# Nanobody substitutions against a type-5 uracil-DNA glycosylase

Our target is a type-5 uracil-DNA glycosylase from Chloroflexota.

Target sequence: MEDLSTMNINTLNETIISCRKCERLVAWREAIAVRKTRAYRTWEYWGKPVPGFGDINGRVLVLGLAPGAHGSNRTGRMFTGDGSGDFLFPALHRAGFANQAQSISMGDGLQVSDMFITAVCRCAPPDNKPTKTEIENCMPYAMREIELMKNLQIVVTLGSIAHSEAIRYFGRIYAGQSIAKFKHNGLTQLADPPLTILSSYHPSRQNTQTGRLTVSMFDEIWQTVNLYLKK

Starting nanobody, numbered sequentially along the chain: EVQLVESGGGLVQPGGSLRLSCAASGRTSSMTVAGWFRQAPGQEREFVALITSDGTTTDYSDSAKGRFTISRDNAKNTVYLQMNSLKPEDTGVYFCAAPPEDDVDETYWGQGTQVTVSS

A model of the two together, with the target as the first chain:
């Protein structure tokens, strides 16, 4: 088993991309990459674990759940190519974290600044539901990404599963300090070193199409981030 | 355009109280999240308190907890900071901050109101 504690971001990404720990997820992600959907039948799917991306020296971490079968599993970049990204990146663009609103594919010109985007799981799971064991196998990659973010001030968790994993990880590091349970626009301040944890509904199609998460609700998350950053 | 105007600062003895107000105005003025920051001479501007647009979430710095209360009146486009049990360490210029209604990447700052806690 490789020791993640000595890896830089480039070596970590190579390790993530080559990971095959979760037999169920490997089978699923690779089967989907061969089968495809009609809309994407001409694509060469990524079909591999998806690394995080953005600014490893940034002050903000965005923690999502997992790649979508025909989104990041197809494109190879977190939140790229599905409805969640179509909601997320316009908001990040309005908030000054992304240089453009569109997220189509690697090489589309999208760059994020002062922000690193990652997820609890790196392989697309059936029904968007990784098992507890699969999360345990995969979360060490996010933990190493967090350790590499020397300037981290704010963690934005997208959805209750990502937030639960943040509680588990940061609760261990900030022993004796309480982290608020999940709610949209939930805030926790941790000390020594200072860290803000801000939780949001996940920008899933279910949440955005039902109005559980509106554009204005999501923009307030990023307005809150910018307020803490004094931007 | 949103303009933020702070008021309510002044000179007060240790243990005293002040209530700061931040009024937002403009053609289509509204605040979403809003906060209070303060700056002592020679120091960086520091976070004091924050309140979300619907008022359901508030946050405070360690030094403000238990002594300060942030609130808002959305009908008046106004955010308040009730400061009790004031200490000399609370001395500084207090700034209201809020993003514009239609601009998520920029925060507007008021001109500030001076708070001085001195015997």
């Amino acid at each position: 088993m490789e020791d993640l504690s000595t890896m830089n971001i480039n070596t970590l990404n190579e390790t993530i991309i080559s990971c095959r720990k979760c037999e169920r997820l490997v089978a699923w992600r690779e089967a989907i990459a061969v089968r495809k959907t009609r809309a994407y039948r001409t694509w060469e799917y990524w079909g591999k674990p998806v690394p995080g991306f953005g600014d490893i020296n940034g002050r903000v971490l965005v923690l999502g759940l997992a790649p979508g079968a025909h989104g990041s599993n197809r494109t190879g970049r977190m939140f790229t190519g599905d409805g969640s990204g179509d909601f997320l990146f316009p908001a990040l663009h309005r908030a000054g974290f992304a240089n453009q609103a569109q997220s189509i594919s690697m090489g589309d010109g999208l760059q994020v600044s002062d922000m690193f985007i990652t997820a609890v799981c790196r392989c697309a799971p059936p029904d968007n539901k990784p098992t507890k064991t699969e999360i345990e196998n995969c979360m060490p990659y996010a933990m190493r990404e967090i350790e590499l973010m020397k300037n981290l001030q704010i963690v934005v968790t997208l959805g209750s599963i990502a937030h639960s994993e943040a509680i588990r990880y940061f609760g261990r590091i900030y022993a004796g300090q309480s982290i608020a349970k999940f709610k949209h626009n939930g805030l926790t301040q941790l000390a020594d070193p200072p860290l803000t944890i801000l939780s949001s509904y996940h920008p899933s199609r279910q949440n955005t199409q039902t109005g559980r998460l509106t554009v204005s609700m999501f923009d307030e998350i990023w307005q809150t981030v910018n307020l803490y950053l004094k931007k | 355009e949103v303009q933020l105007v702070e008021s309510g600062g002044g000179l007060v003895q240790p243990g005293g109280s002040l209530r700061l107000s931040c009024a937002a105005s403009g053609r289509t003025s509204s605040m979403t999240v809003a906060g209070w920051f303060r700056q002592a001479p020679g120091q960086e501007r520091e976070f004091v308190a924050l309140i979300t647009s619907d008022g359901t979430t508030t946050d405070y710095s360690d030094s403000a907890k238990g002594r300060f209360t942030i609130s808002r009146d959305n009908a008046k486009n106004t955010v308040y900071l009730q400061m009790n049990s004031l200490k000399p360490e609370d001395t500084g210029v207090y700034f209201c901050a809020a993003p514009p209604e239609d601009d998520v990447d920029e925060t507007y700052w008021g001109q500030g109101t001076q708070v001085t806690v001195s015997s």

Every structure and outcome here is a prediction, and none has been tested by experiment.

## p.Thr57Lys

We begin in the binder's CDR2, replacing Thr57 with lysine. The threonine hydrogen-bonds to the target's Lys183 and Asn185 backbone, and rests against its Leu187.

This variant badly underperforms in silico, so we keep the starting sequence as our parent. No reliable binding pose emerges. Plausibly, lysine disrupts the short polar contacts while bringing a positive charge toward the target's own Lys183.

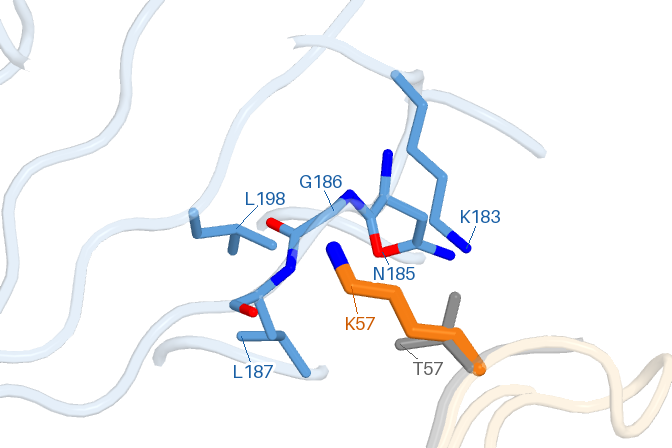
p.Thr57Lys overlaid on the parent pose, with the old side chain gray, the new one orange, and target Lys183, Asn185 and Leu187 among the blue residues. Here and below, any dashes link polar atoms that lie close in one sampled model; some don't hold up in repeat predictions, and the text doesn't count them.

## p.Asp105Ser

In CDR3, Asp105 becomes serine. The aspartate makes a backbone-to-backbone hydrogen bond with target Arg94 and touches target Ala95.

The substitution is expected to enhance affinity, and it enters the parent sequence. Serine makes the same contacts, so they don't explain the gain. Shedding a charge may make this loop easier to bury.

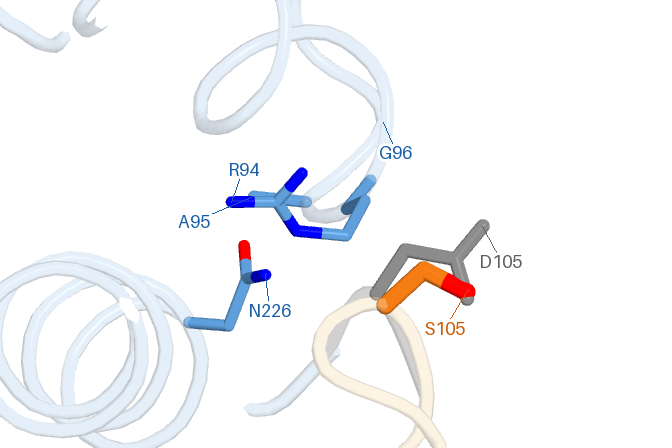
p.Asp105Ser beside target Arg94, Ala95, Gly96 and Asn226.

## p.Val33Tyr

Now to CDR1, where the current parent's Val33 leans on Gln223 in a target helix. Suppose it becomes tyrosine.

Predicted affinity falls sharply, and valine stays. With no dependable pose to inspect, we can only infer that the aromatic ring is too bulky this close to the helix.

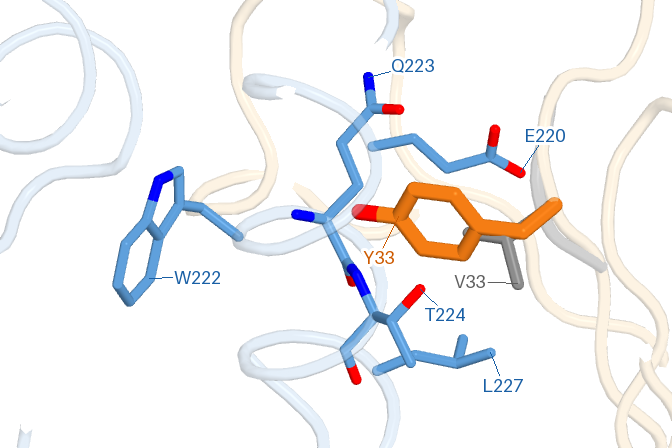
p.Val33Tyr overlaid on the parent pose, near target Glu220, Gln223, Thr224 and Leu227.

## p.Val33Asp

Take the same valine, still against target Gln223, and make it aspartate.

This variant falls far behind the parent in silico and is dropped. It cannot be placed on the target with confidence. Aspartate is close to valine in size, so the likelier problem is a partly buried negative charge near target Glu220.

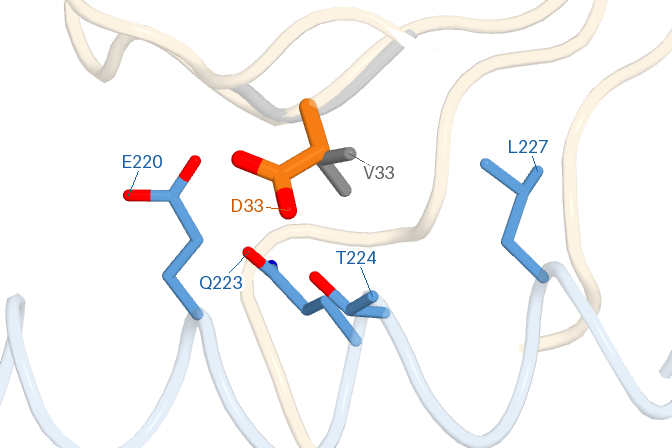
p.Val33Asp overlaid on the parent pose, near target Glu220, Gln223, Thr224 and Leu227.

## p.Gly35Ala

Further along CDR1, Gly35 only grazes target Leu227. Alanine adds a methyl group.

Expected affinity is essentially unchanged, and the parent keeps glycine. Alanine also just brushes Leu227. The binder's Thr107 gains contact with that leucine while its Phe37 and Leu50 lose it, which suggests that packing is reshuffled without net benefit.

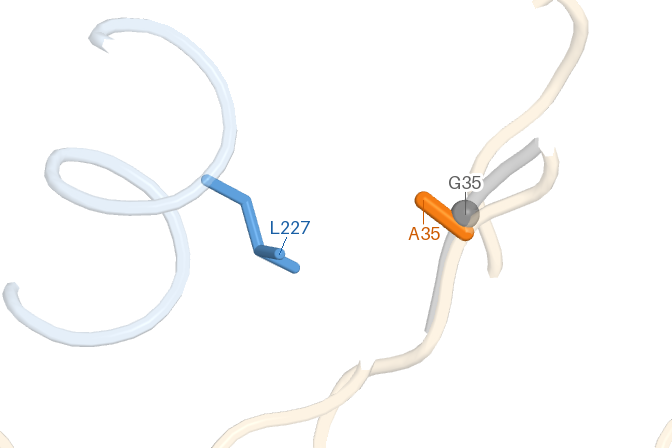
p.Gly35Ala beside target Leu227.

## p.Ala97Gln

At the base of CDR3, Ala97 also makes glancing contact with target Leu227. Here it becomes glutamine.

The substitution is expected to reduce affinity severely, and we leave it behind. The prediction offers no trustworthy pose. A long polar side chain may find neither room nor a hydrogen-bond partner beside the leucine.

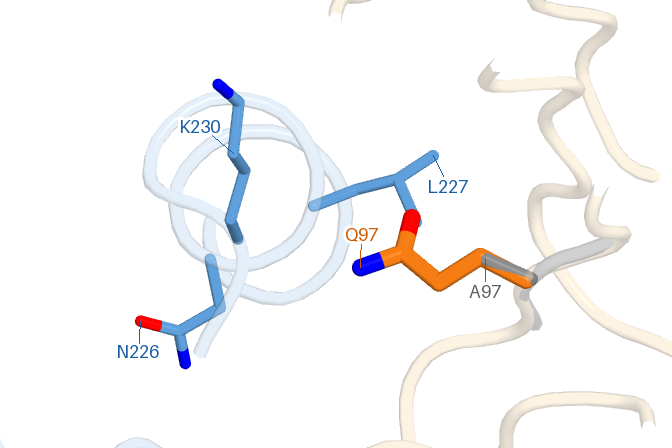
p.Ala97Gln overlaid on the parent pose, near target Asn226, Leu227 and Lys230.

## p.Val33Ala

Let's return to the binder's Val33, which touches target Gln223, and trim it to alanine.

The variant underperforms in silico by a wide margin, so valine remains. Alanine touches target Glu220 instead of Gln223. Binder Leu50 and Pro99 reach target Thr224 and Leu227 respectively, while binder Phe37 loses Leu227. A lone methyl probably fills too little of the space against the helix.

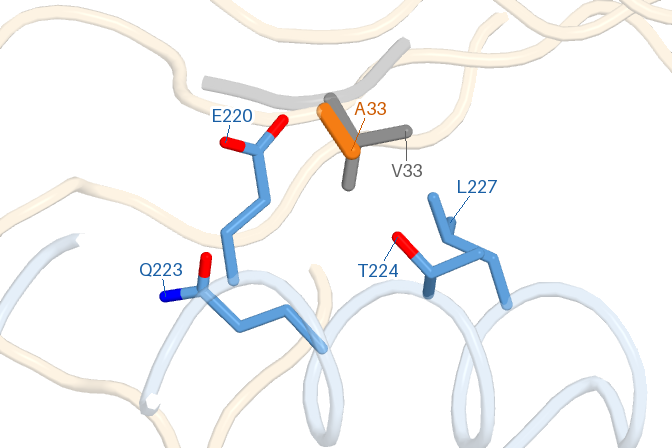
p.Val33Ala with target Glu220, Gln223, Thr224 and Leu227.

## p.Val33Pro

What happens when that valine against target Gln223 becomes proline?

This variant outperforms the parent in silico and takes its place. Pro33 lies against target Glu220, Gln223 and Leu227, along one face of the helix. Binder Leu50, Pro99 and Phe37 change contacts just as they do with alanine, so those shifts alone cannot explain the gain. Binder Thr32 also loses its hydrogen bond to Gln223, and binder Thr52 its contact with target Asn185.

The position seems to want a compact, nonpolar residue of about valine's size. Proline fits that description and may also stiffen the loop.

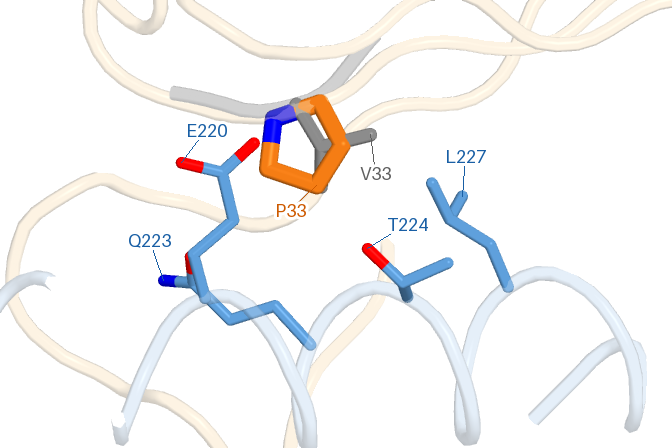
p.Val33Pro with target Glu220, Gln223, Thr224 and Leu227.

## p.Pro100Ser

Our parent sequence now carries Pro33 and Ser105. In CDR3, serine replaces Pro100, which scarcely reaches target Gln223.

The two designs perform about equally in silico, and proline is retained. Serine stays just as marginal, and binder Val104 loses contact with target Trp222. Position 100 is probably too peripheral for this exchange to matter.

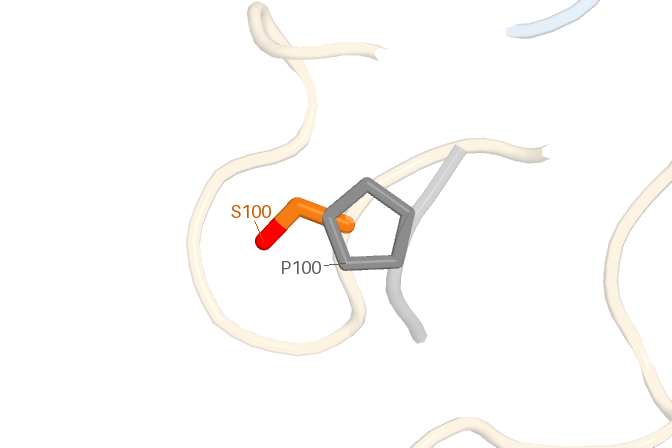
p.Pro100Ser, with no target residue near enough to draw.

## p.Ser53Gly

In CDR2, Ser53 hydrogen-bonds to target Glu220 through both its backbone and its hydroxyl. Glycine removes the side chain.

This is expected to reduce affinity, so we keep serine. The backbone bond survives and binder Thr52 regains target Asn185, but the hydroxyl bond is gone. That loss is the likely cost, since a hydroxyl is a good donor to a carboxylate.

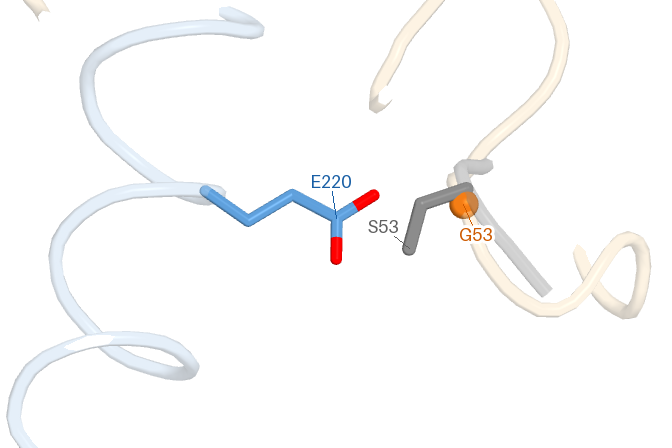
p.Ser53Gly beside target Glu220.

## p.Ser53Gln

Now the same serine, with its backbone and side-chain bonds to target Glu220, becomes glutamine.

Computed affinity drops steeply, and the parent stands. Again only the backbone bond remains. Binder Thr32 and Thr52 now touch Glu220, while Pro33 trades it for target Thr224. In CDR3, Pro99 loses target Leu227 and Val104 loses target Trp222. Glutamine can donate hydrogen bonds, but it appears too long to make this one and seems to unsettle the surrounding fit.

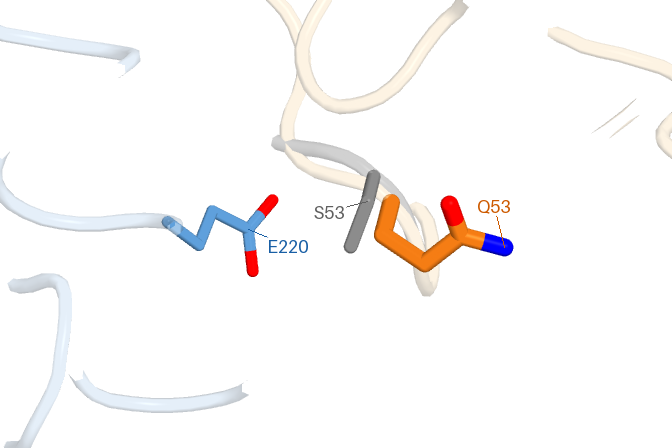
p.Ser53Gln beside target Glu220.

## p.Gly35Ser

We come back to the binder's Gly35, at the fringe of target Leu227, this time with serine.

The variant heavily underperforms in silico and is set aside. No convincing pose is found. Alanine is tolerated here, albeit in an earlier parent, so the hydroxyl may be too much bulk or polarity beside the leucine.

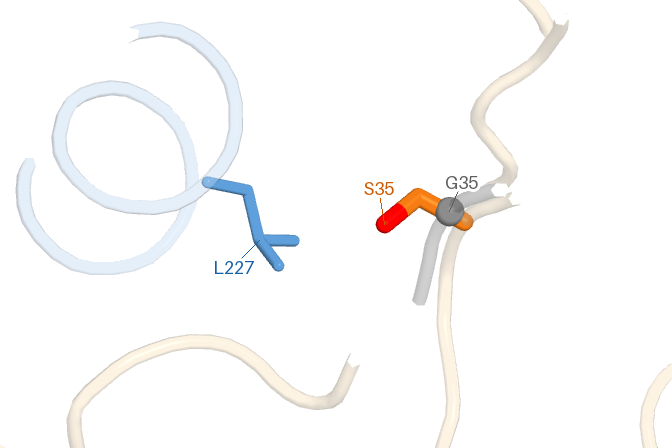
p.Gly35Ser overlaid on the parent pose, near target Leu227.

## p.Thr107Asn

In the parent's CDR3, Thr107 lightly touches target Asn226, Leu227 and Lys231. We exchange it for asparagine.

A large loss of affinity is predicted, and threonine stays. There is no reliable pose, and such light contacts don't explain so large an effect. Perhaps threonine's branched side chain helps hold CDR3 in shape.

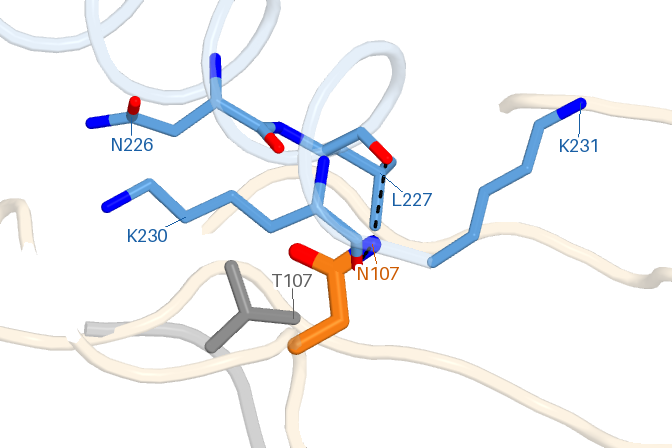
p.Thr107Asn overlaid on the parent pose, near target Asn226, Leu227, Lys230 and Lys231.

## p.Asp59Ile

In CDR2, Asp59 rests on target Leu187 and hydrogen-bonds to target Tyr228. It becomes isoleucine.

The substitution is expected to enhance affinity, and we carry it forward. Isoleucine gives up the hydrogen bond but lies along the target's strand at Leu187, Thr188 and Gln189. Binder Phe37 regains target Leu227 as Pro99 loses it, and binder Asp62 comes close to the similarly charged target Asp192. Broader nonpolar packing apparently outweighs both the lost bond and any repulsion.

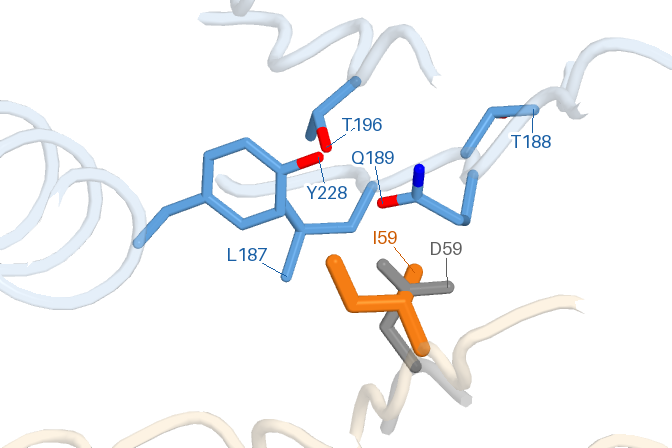
p.Asp59Ile with target Leu187, Thr188, Gln189 and Tyr228.

## p.Val33Pro, p.Asp59Ile and p.Asp105Ser together

Our best design combines these three substitutions. It far outperforms the starting nanobody in silico, and its interface is predicted with confidence.

Final sequence: EVQLVESGGGLVQPGGSLRLSCAASGRTSSMTPAGWFRQAPGQEREFVALITSDGTTTIYSDSAKGRFTISRDNAKNTVYLQMNSLKPEDTGVYFCAAPPEDDVSETYWGQGTQVTVSS

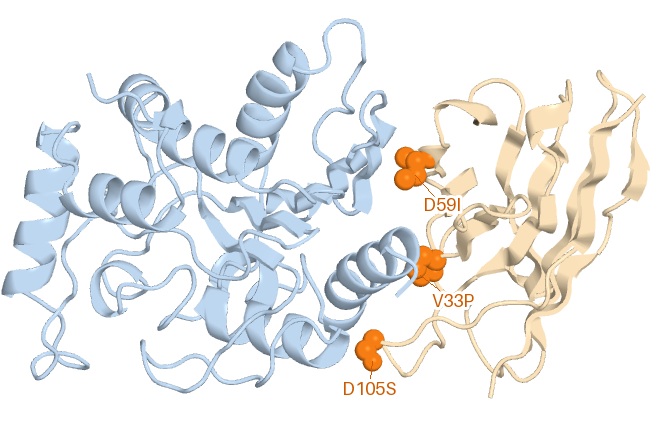
The whole final complex, with the target pale blue, the binder pale orange, and the side chains of Pro33, Ile59 and Ser105 as orange spheres.

So what does this target want from a binder? Along its helix from Asp219 to Tyr228, the predictions favor close, largely nonpolar packing, supplied by the binder's Pro33, Phe37, Phe47, Leu50, Pro99 and Val104. Position 33 does best with proline, followed by valine. On the target's neighbouring strand, they favor isoleucine over aspartate at binder position 59.

Around that packing, they favor short hydroxyl side chains: Ser53 for target Glu220 and Thr57 for target Lys183. Serine is also preferred to aspartate at binder position 105, where the backbone bonds to target Arg94. The binder's Arg45 and Trp109 meet the target's tail at Lys230, and Thr107 meets it at Lys231.

The predictions argue against a bulky, tiny or acidic residue at 33, lysine at 57, removing or lengthening the side chain at 53, and asparagine at 107. They also favor keeping positions 35 and 97 small and nonpolar beside target Leu227, a reminder that a residue making little contact may still have little freedom to change.